This walk-through follows a small protein binder of 69 residues designed against the Ecp2 effector protein domain-containing protein from Xylariales, an order of fungi. The site poses a problem of mixed chemistry. Positive side chains (Arg28, Arg32, Arg37, Lys53) sit close to negative ones (Asp29, Glu55, Asp58, Glu80), and the aromatic rings of Tyr51, Phe52 and Tyr68 lie among them. Much of this surface is strand, whose exposed backbone can hydrogen-bond with a partner. A binder therefore has to match charges of both signs, cover the rings, and keep its own backbone close to the target's. Every structure here is a computer model, and every effect on binding is an estimate from such models that no experiment has yet tested.

Target sequence: MQPTTLFFAAFTALVAGTTNAAAIQQPRDGARIAQFRVWSASGCSELNQGYFKVEESDVGACNNLTAYVPSPGAKSAMLEQLNYPAAEGCSLDIFTDETCSDGRRALSSLRACEDAPVEEGGDSWGSWQVLCNKPGDV

Starting binder sequence: VLKEIDIPESVYRIEDFERDLVPDVIEFDGRRFRVKAAHRLDRPGERIVSFLVRDEATGEYYRLIVRAQ

Predicted structure:
């Protein structure tokens, strides 16, 4: 029931005939790219303070961590999941400030713990950003 | 301030948070909520998990709150 092969798989990724147009039209979230987790102490230890799910709709925006993480804050973070193909060409960074300006650290290795630096602008991770490399970007 | 909706442990068991079982979607009361974040609130005598979610049908944001019995 899919005679229209001109649809790229991505355009019909909402899938299976009429569902992407009529029955289950997903509003504006985009595909899941990644998931990371934060803890209340260095070494990804003590209190698990939350999971953050990264979506295509988040690309380019600076996302505040401090607003969502209770005291004592996000002392460490770990990338736990990457979802392909959505993650292709994407990098996830965390920052020590709330505006994605200071203390940048890439979350590039699955299950590698990244401790917030104590001496360089704070002792907690404060924001995150996902950027996706597109053809033509230098 | 986001609207809060209490959901029962039959929808999400608090123990699953410590087991890294955080769903991408929560279905409750005939609605589908896309999970953006989940975090634990620790207070004396209470176990609470809070989800930041977006209603898939309306696009509105909510917090879904699960409290231990």
């Amino acid at each position: 029931m899919q005679p229209t092969t001109l649809f790229f798989a991505a355009f019909t990724a909402l899938v299976a005939g009429t569902t992407n147009a009529a029955a289950i039209q997903q509003p504006r979230d985009g595909a899941r790219i990644a998931q990371f987790r934060v803890w209340s102490a260095s070494g990804c230890s003590e209190l698990n303070q939350g999971y953050f799910k990264v979506e295509e709709s988040d690309v380019g925006a600076c996302n505040n961590l401090t607003a969502y993480v209770p005291s004592p804050g996000a002392k460490s973070a770990m990338l736990e999941q990457l979802n392909y193909p959505a993650a292709e060409g994407c990098s996830l960074d965390i920052f020590t400030d709330e505006t994605c300006s200071d203390g940048r650290r890439a979350l590039s290795s699955l299950r590698a713990c990244e401790d917030a630096p104590v001496e360089e602008g704070g002792d907690s991770w404060g924001s995150w950003q996902v950027l996706c490399n597109k053809p033509g970007d230098v | 301030v986001l609207k809060e909706i209490d959901i029962p442990e039959s929808v999400y068991r608090i123990e699953d948070f410590e087991r890294d079982l955080v769903p991408d979607v929560i279905e409750f009361d005939g609605r589908r909520f896309r999970v953006k974040a989940a975090h634990r609130l620790d207070r004396p005598g209470e176990r609470i998990v809070s989800f930041l979610v977006r209603d898939e049908a309306t696009g509105e944001y909510y917090r879904l709150i699960v409290r231990a019995q």

The starting binder is the first reference. Each step makes one change to the current reference, and a changed design becomes the new reference only if it is predicted to bind better.

With D29E, predicted binding holds steady, and the reference stays as it is. The binder's Asp29 lies in a loop and has no lasting contact with the target, and neither does the Glu29 that replaces it. It should not be confused with the target's own Asp29, which is part of the site. The change keeps the negative charge and adds a little length, and since neither side chain meets the target, a neutral result is unsurprising.

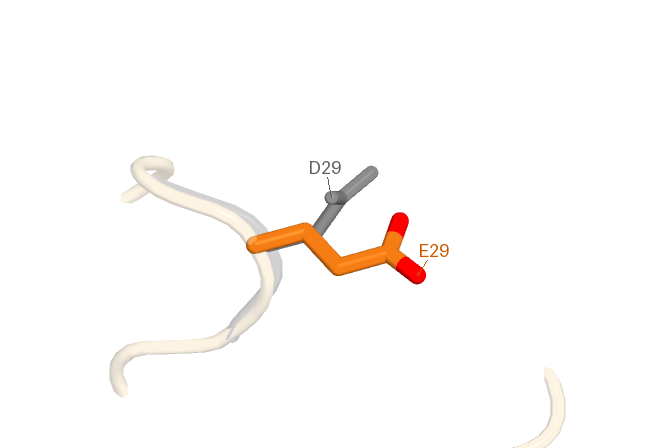
Close-up of D29E, with the old side chain in gray and the new one in orange; no target residue, which would be blue, is close enough to be drawn. Each close-up shows one of several predicted models, with close polar atoms joined by dashes; the text follows the consensus of the predictions, so the two can differ.

As for F17L, the binder ends up with worse predicted binding, so the starting design remains the reference. Phe17 sits in the binder's first helix, where its ring rests against the target's Tyr51 and its backbone hydrogen-bonds to the same residue. The model gives no reliable placement for Leu17, so its new contacts can't be read. Leucine is still greasy but has no ring, and a likely reason for the loss is that an aromatic side chain suits Tyr51 better.

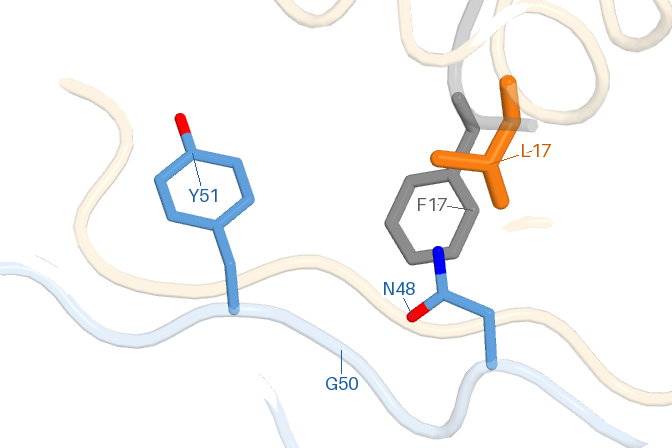
Close-up of F17L with target residues Asn48, Gly50 and Tyr51.

It seems that the A38F variant binds the target less strongly than the reference, as far as the models can predict, and the change is dropped. Ala38 is in the binder's third strand, where its backbone pairs with the backbone of the target's Tyr51. Phe38 has no trustworthy position in the model. The inference is one of size: a large ring may not fit easily where two backbones run so close together.

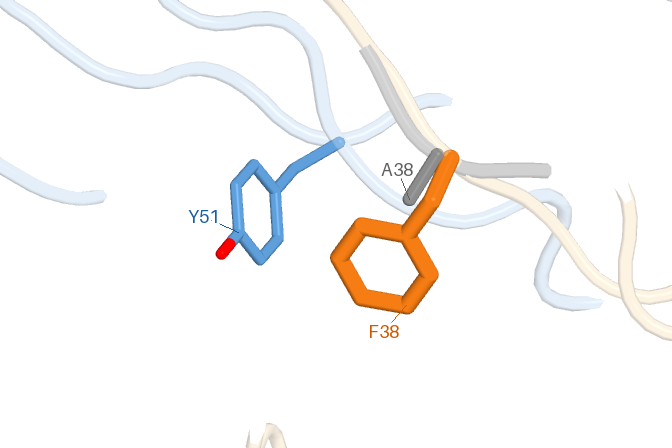
Close-up of A38F with target residue Tyr51.

With F17M, binding is predicted to weaken, and the reference is kept. This step returns to the helix position facing Tyr51, where Phe17 supplies both ring contact and a backbone hydrogen bond. Methionine is long, flexible and nonpolar, but the model cannot place it with confidence. Like leucine, it lacks a ring, so the same tentative explanation holds: greasiness alone does not seem to replace aromatic character here.

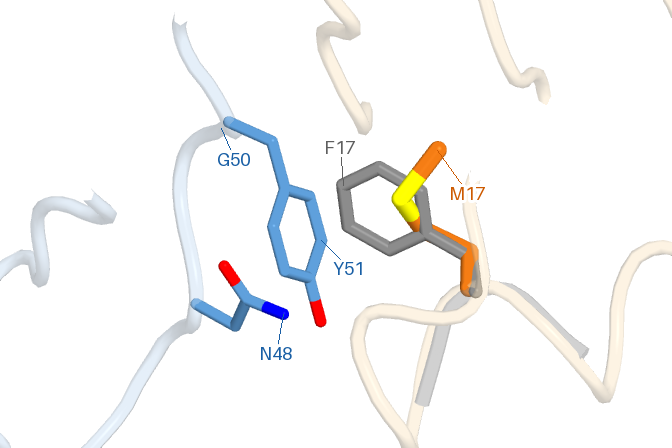
Close-up of F17M, laid onto the earlier design's pose, with target residues Asn48, Gly50 and Tyr51.

As for R34I, the binder ends up worse in predicted binding, and the reference does not move. Arg34, in the third strand, does several jobs at once. It forms salt bridges with the target's Asp29 and Glu55, lies against Asp29, and its side chain hydrogen-bonds to the backbone of Gly30. Ile34 is not placed reliably, but it carries no charge and cannot form a salt bridge. Losing a positive charge between two acidic residues probably accounts for the drop.

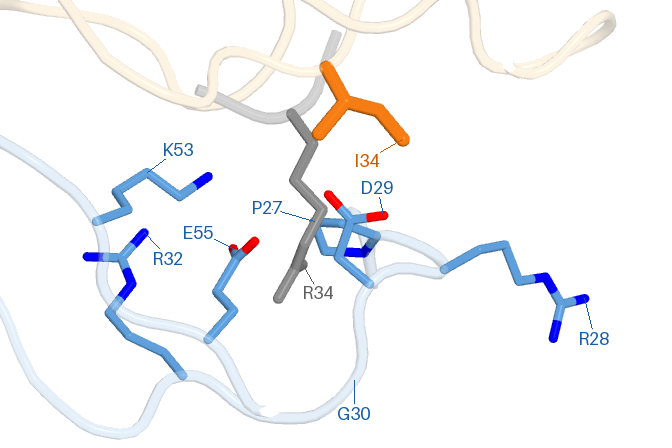
Close-up of R34I with target residues Pro27, Arg28, Asp29, Gly30, Arg32, Lys53 and Glu55.

It seems that the F17A variant binds the target less strongly than the reference, again by prediction, and it is not carried forward. Here the model does show what happens: Ala17 has no lasting contact with the target at all. Nearby, Asp20 loses its hydrogen bond to Tyr51, along with an unfavorable closeness to the like-charged Glu80, and Val22 loses its backbone hydrogen bond to Lys53. Leu2 gains contact with Tyr68, which evidently does not make up the difference. Alanine has neither the ring nor the reach of phenylalanine, which fits the loss.

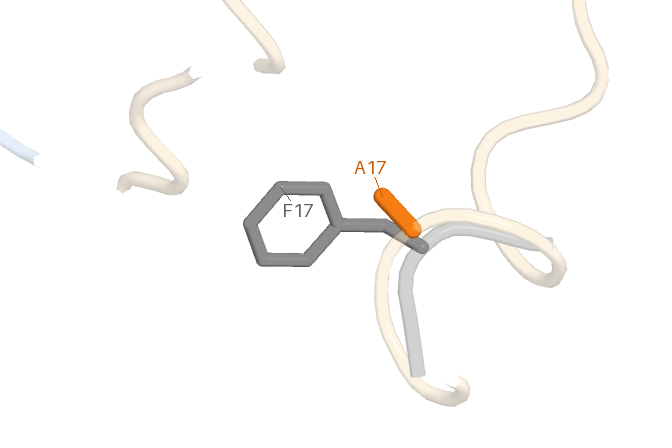
Close-up of F17A, with the old binder laid onto the new pose; no target residue is close enough to be drawn.

With F17V, binding is expected to weaken, and the reference holds. Valine is nonpolar but short and branched, and the model leaves its position against the target uncertain. The starting Phe17 still offers what valine cannot, an aromatic face for Tyr51. That remains an inference, but it is consistent with every replacement seen so far at this position.

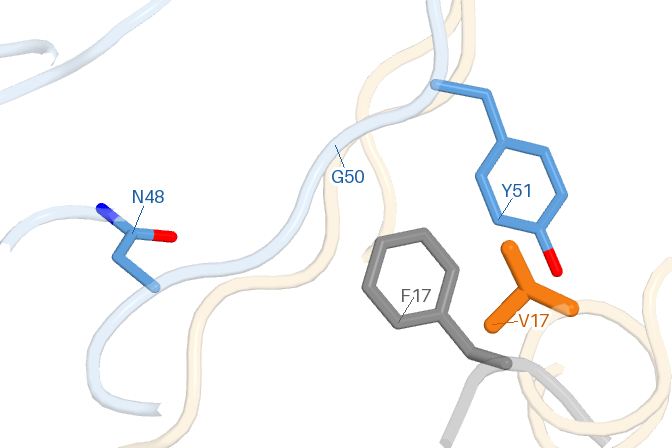
Close-up of F17V with target residues Asn48, Gly50 and Tyr51.

As for K36G, the binder ends up binding far worse by prediction, and the reference is unchanged. Lys36 lies in the third strand. Its backbone pairs with that of the target's Lys53, while its side chain forms salt bridges with Glu55 and Asp58. Gly36 has no dependable placement, so the fate of the backbone pairing is unclear. What is certain is that glycine has no side chain to offer, and giving up a positive charge that faces two acids is a plausible cause of so large a loss.

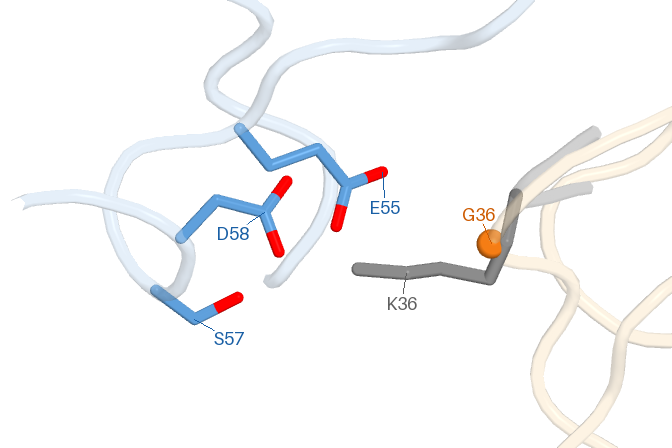
Close-up of K36G with target residues Glu55, Ser57 and Asp58.

It seems that the R34Q variant binds the target less strongly than the reference, according to the models, so Arg34 stays. Glutamine is polar and fairly long, but neutral. Where Arg34 bridges to Asp29 and Glu55 and bonds to the backbone of Gly30, Gln34 only grazes Asp29. Lys36 picks up a salt bridge with Asp29, but Asp20 loses its hydrogen bond to Tyr51 and Val22 its backbone bond to Lys53. Polarity without charge seems not to be enough beside these acids.

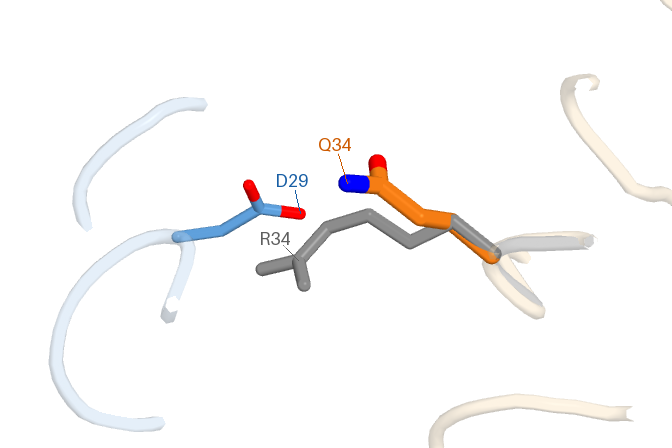
Close-up of R34Q, with the old binder laid onto the new pose and target residue Asp29 shown.

With A38Y, predicted binding weakens, and the reference is retained. The position is again the one where the binder's backbone pairs with that of Tyr51. Tyrosine brings a ring as phenylalanine does, plus a hydroxyl group, and the model cannot settle where it goes. Bulk is the feature the two larger side chains share, so crowding beside the paired strands is the simplest guess for both.

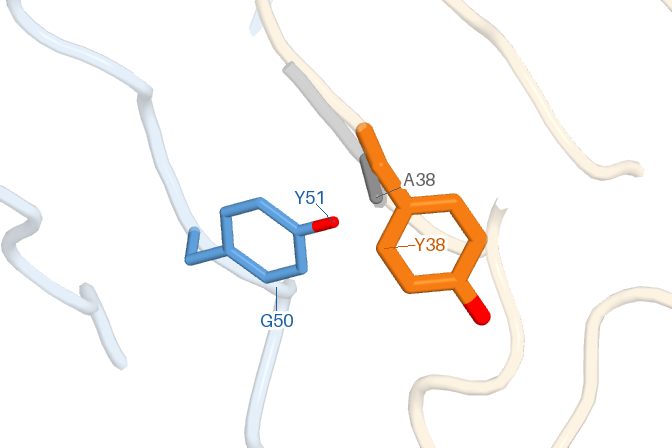
Close-up of A38Y with target residues Gly50 and Tyr51.

As for R54L, the binder ends up binding worse in the prediction, and the change is set aside. Arg54 is in the fourth strand and makes one notable contact, a salt bridge with the target's Asp29. Leu54 is nonpolar, and its modeled position is too uncertain to interpret. It cannot answer the negative charge of Asp29, which is the likely reason for the loss.

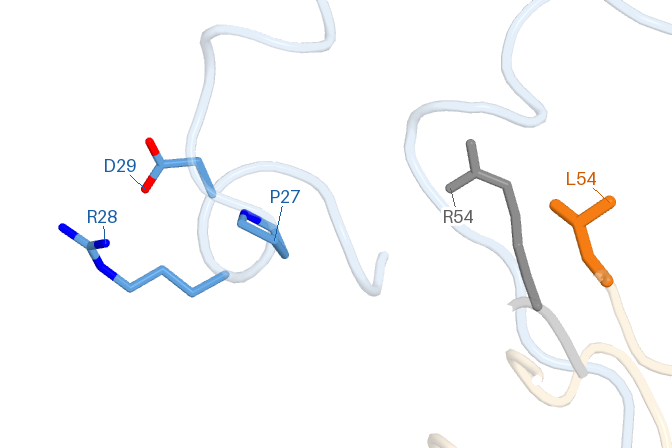
Close-up of R54L with target residues Pro27, Arg28 and Asp29.

It seems that the D24Y variant binds the target less strongly than the reference, in the models' estimate, and the reference stays put. Asp24 is in a loop, where its negative charge forms salt bridges with two positive target residues, Arg32 and Lys53. Tyr24 is large and aromatic but normally uncharged, and no firm pose emerges for it. Losing the negative charge between two positive partners probably costs more than the ring can return.

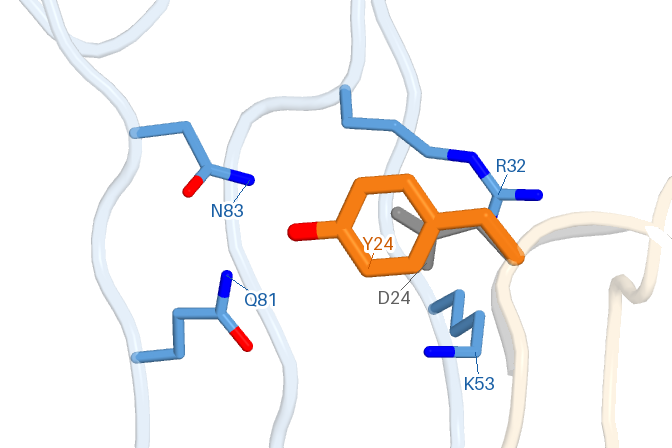
Close-up of D24Y, laid onto the earlier design's pose, with target residues Arg32, Lys53, Gln81 and Asn83.

With L52M, predicted binding holds steady, and the reference remains as before. Leu52, in the fourth strand, rests against the ring of the target's Tyr68, and Met52 does the same. Both side chains are nonpolar and of similar size, so one can plausibly stand in for the other at this spot.

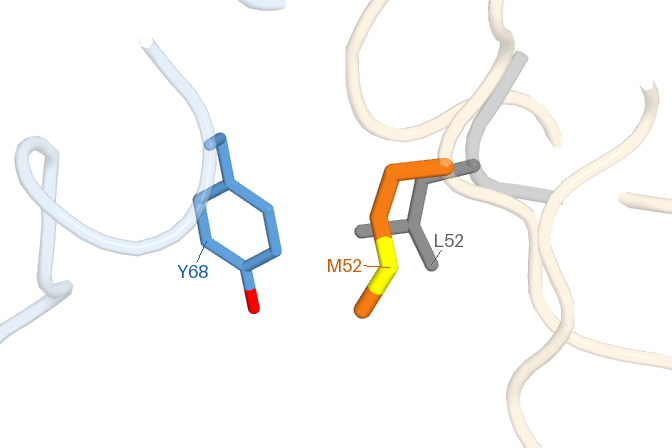
Close-up of L52M with target residue Tyr68.

As for D24Q, the binder ends up with worse predicted binding, and Asp24 is kept. Glutamine can hydrogen-bond but carries no charge, and the model does not place it reliably. Asp24's salt bridges with Arg32 and Lys53 both depend on its negative charge. The loss of that charge is common to the glutamine and tyrosine variants, and it offers one reason that fits both.

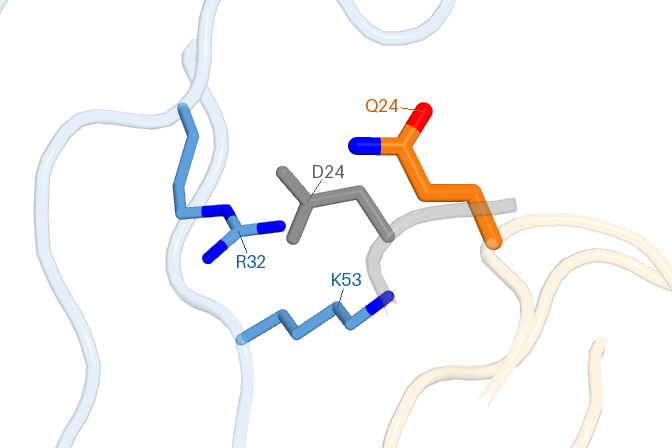
Close-up of D24Q with target residues Arg32 and Lys53.

It seems that the K3P variant binds the target far more strongly than the reference, by prediction, and it becomes the new reference. Residue 3 lies in a loop near the start of the binder, and neither Lys3 nor Pro3 has a lasting contact with the target. The differences appear elsewhere. Phe17 adds a backbone hydrogen bond to Asn48 and contact with Gly50, and Asp20 adds a backbone hydrogen bond to Tyr51. How a change at residue 3 would bring these about, the contacts do not say, so the gain is best treated as real in the model but unexplained.

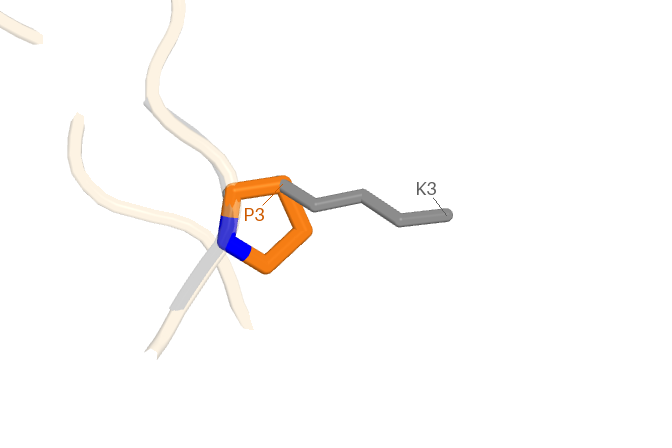
Close-up of K3P, with the old binder laid onto the new pose; no target residue is close enough to be drawn.

With A37K, now tried on the design carrying Pro3, binding is predicted to weaken, and that design remains the reference. Ala37 is in the third strand, against the target's Phe52. Lys37 reaches further and touches both Phe52 and Tyr68. Around it, Phe17 gains a backbone hydrogen bond to Arg37 and Asp20 a salt bridge with Arg111, but Asp20 loses its backbone bond to and contact with Tyr51, and Val35 loses its contact with Lys53. A charged side chain is probably a poor match for a patch lined by two rings.

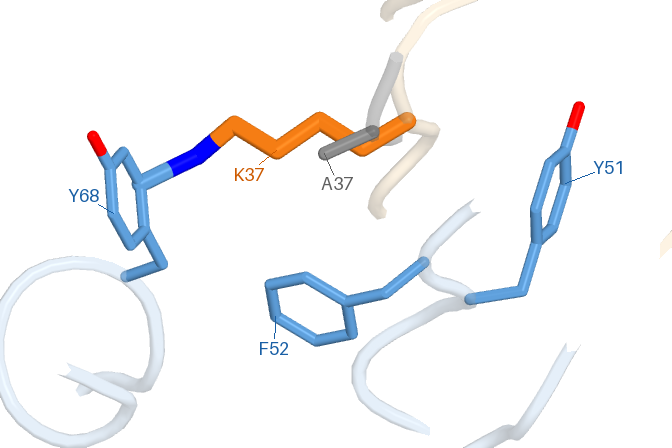
Close-up of A37K with target residues Tyr51, Phe52 and Tyr68.

As for A37I, the binder ends up binding far better by prediction, and the design with both Pro3 and Ile37 becomes the reference. Ile37 touches the same two rings as the lysine did, Phe52 and Tyr68, where alanine met only Phe52. Alongside this, Phe17 gains contact with Gln49, Lys36 a salt bridge with Asp58, and Ala38 contact with Tyr51. The likely reason is that isoleucine covers both rings with a side chain that is nonpolar as well as larger.

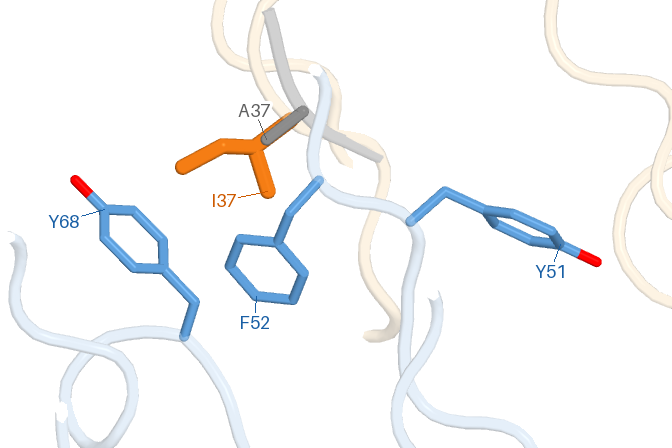
Close-up of A37I with target residues Tyr51, Phe52 and Tyr68.

It seems that the E56L variant binds the target about as strongly as the reference, so far as prediction can tell, and it is not adopted. Glu56 is in a loop without lasting contact with the target, and Leu56 has none either. Swapping a negative charge for a greasy side chain is a drastic change in character, but away from the interface it appears to matter little.

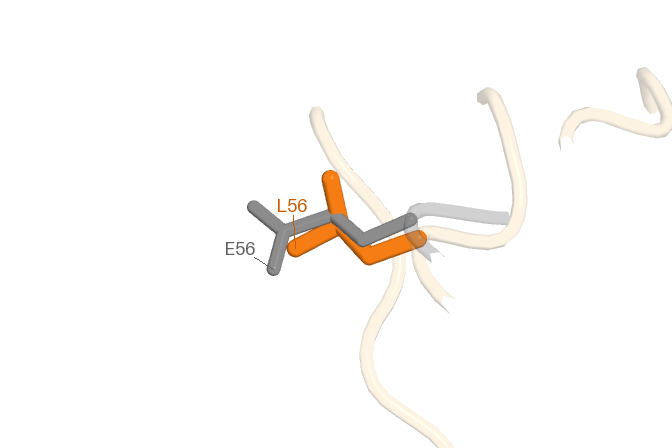
Close-up of E56L; no target residue is close enough to be drawn.

The best design overall is therefore the starting binder with two changes, K3P and A37I, and it is predicted to bind far better than the start.

Final binder sequence: VLPEIDIPESVYRIEDFERDLVPDVIEFDGRRFRVKIAHRLDRPGERIVSFLVRDEATGEYYRLIVRAQ

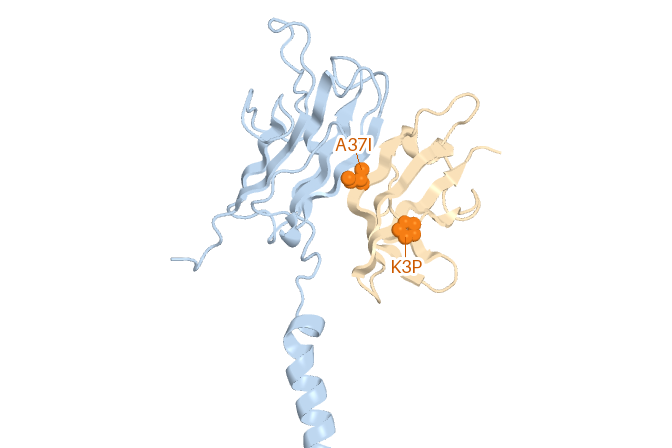
The whole final complex, with the target in pale blue, the binder in pale orange, and the side chains that differ from the start, at positions 3 and 37, as orange spheres.

What does this target want from a binder? The predictions favor a third strand that alternates in character. Position 34 calls for arginine, whose positive charge answers the target's Asp29 and Glu55; neither a greasy nor a neutral polar substitute keeps up. Position 36 favors lysine facing Glu55 and Asp58, though only glycine was tried in its place. Between them and the small Ala38, position 37 favors a nonpolar side chain large enough to cover Phe52 and Tyr68. Reach alone does not suffice there, since lysine touches both rings and still fares worse. At position 38, alanine is preferred to either bulky aromatic tried, next to the backbone of Tyr51.

Outside that strand, position 17 favors phenylalanine against Tyr51 over all four non-aromatic replacements; other aromatics remain untested. Position 24 needs a negative charge for Arg32 and Lys53, and position 54 a positive one for Asp29. Position 52 accepts either leucine or methionine against Tyr68. Positions 29 and 56, away from the target, tolerate the single changes tried. Proline at position 3 is strongly favored, but for reasons the contacts leave open, so it is a result to note rather than a rule to generalize.

What the predictions advise against is removing a charge that has an opposite partner on the target, putting a charge against the rings of Phe52 and Tyr68, and crowding the place where the two backbones pair.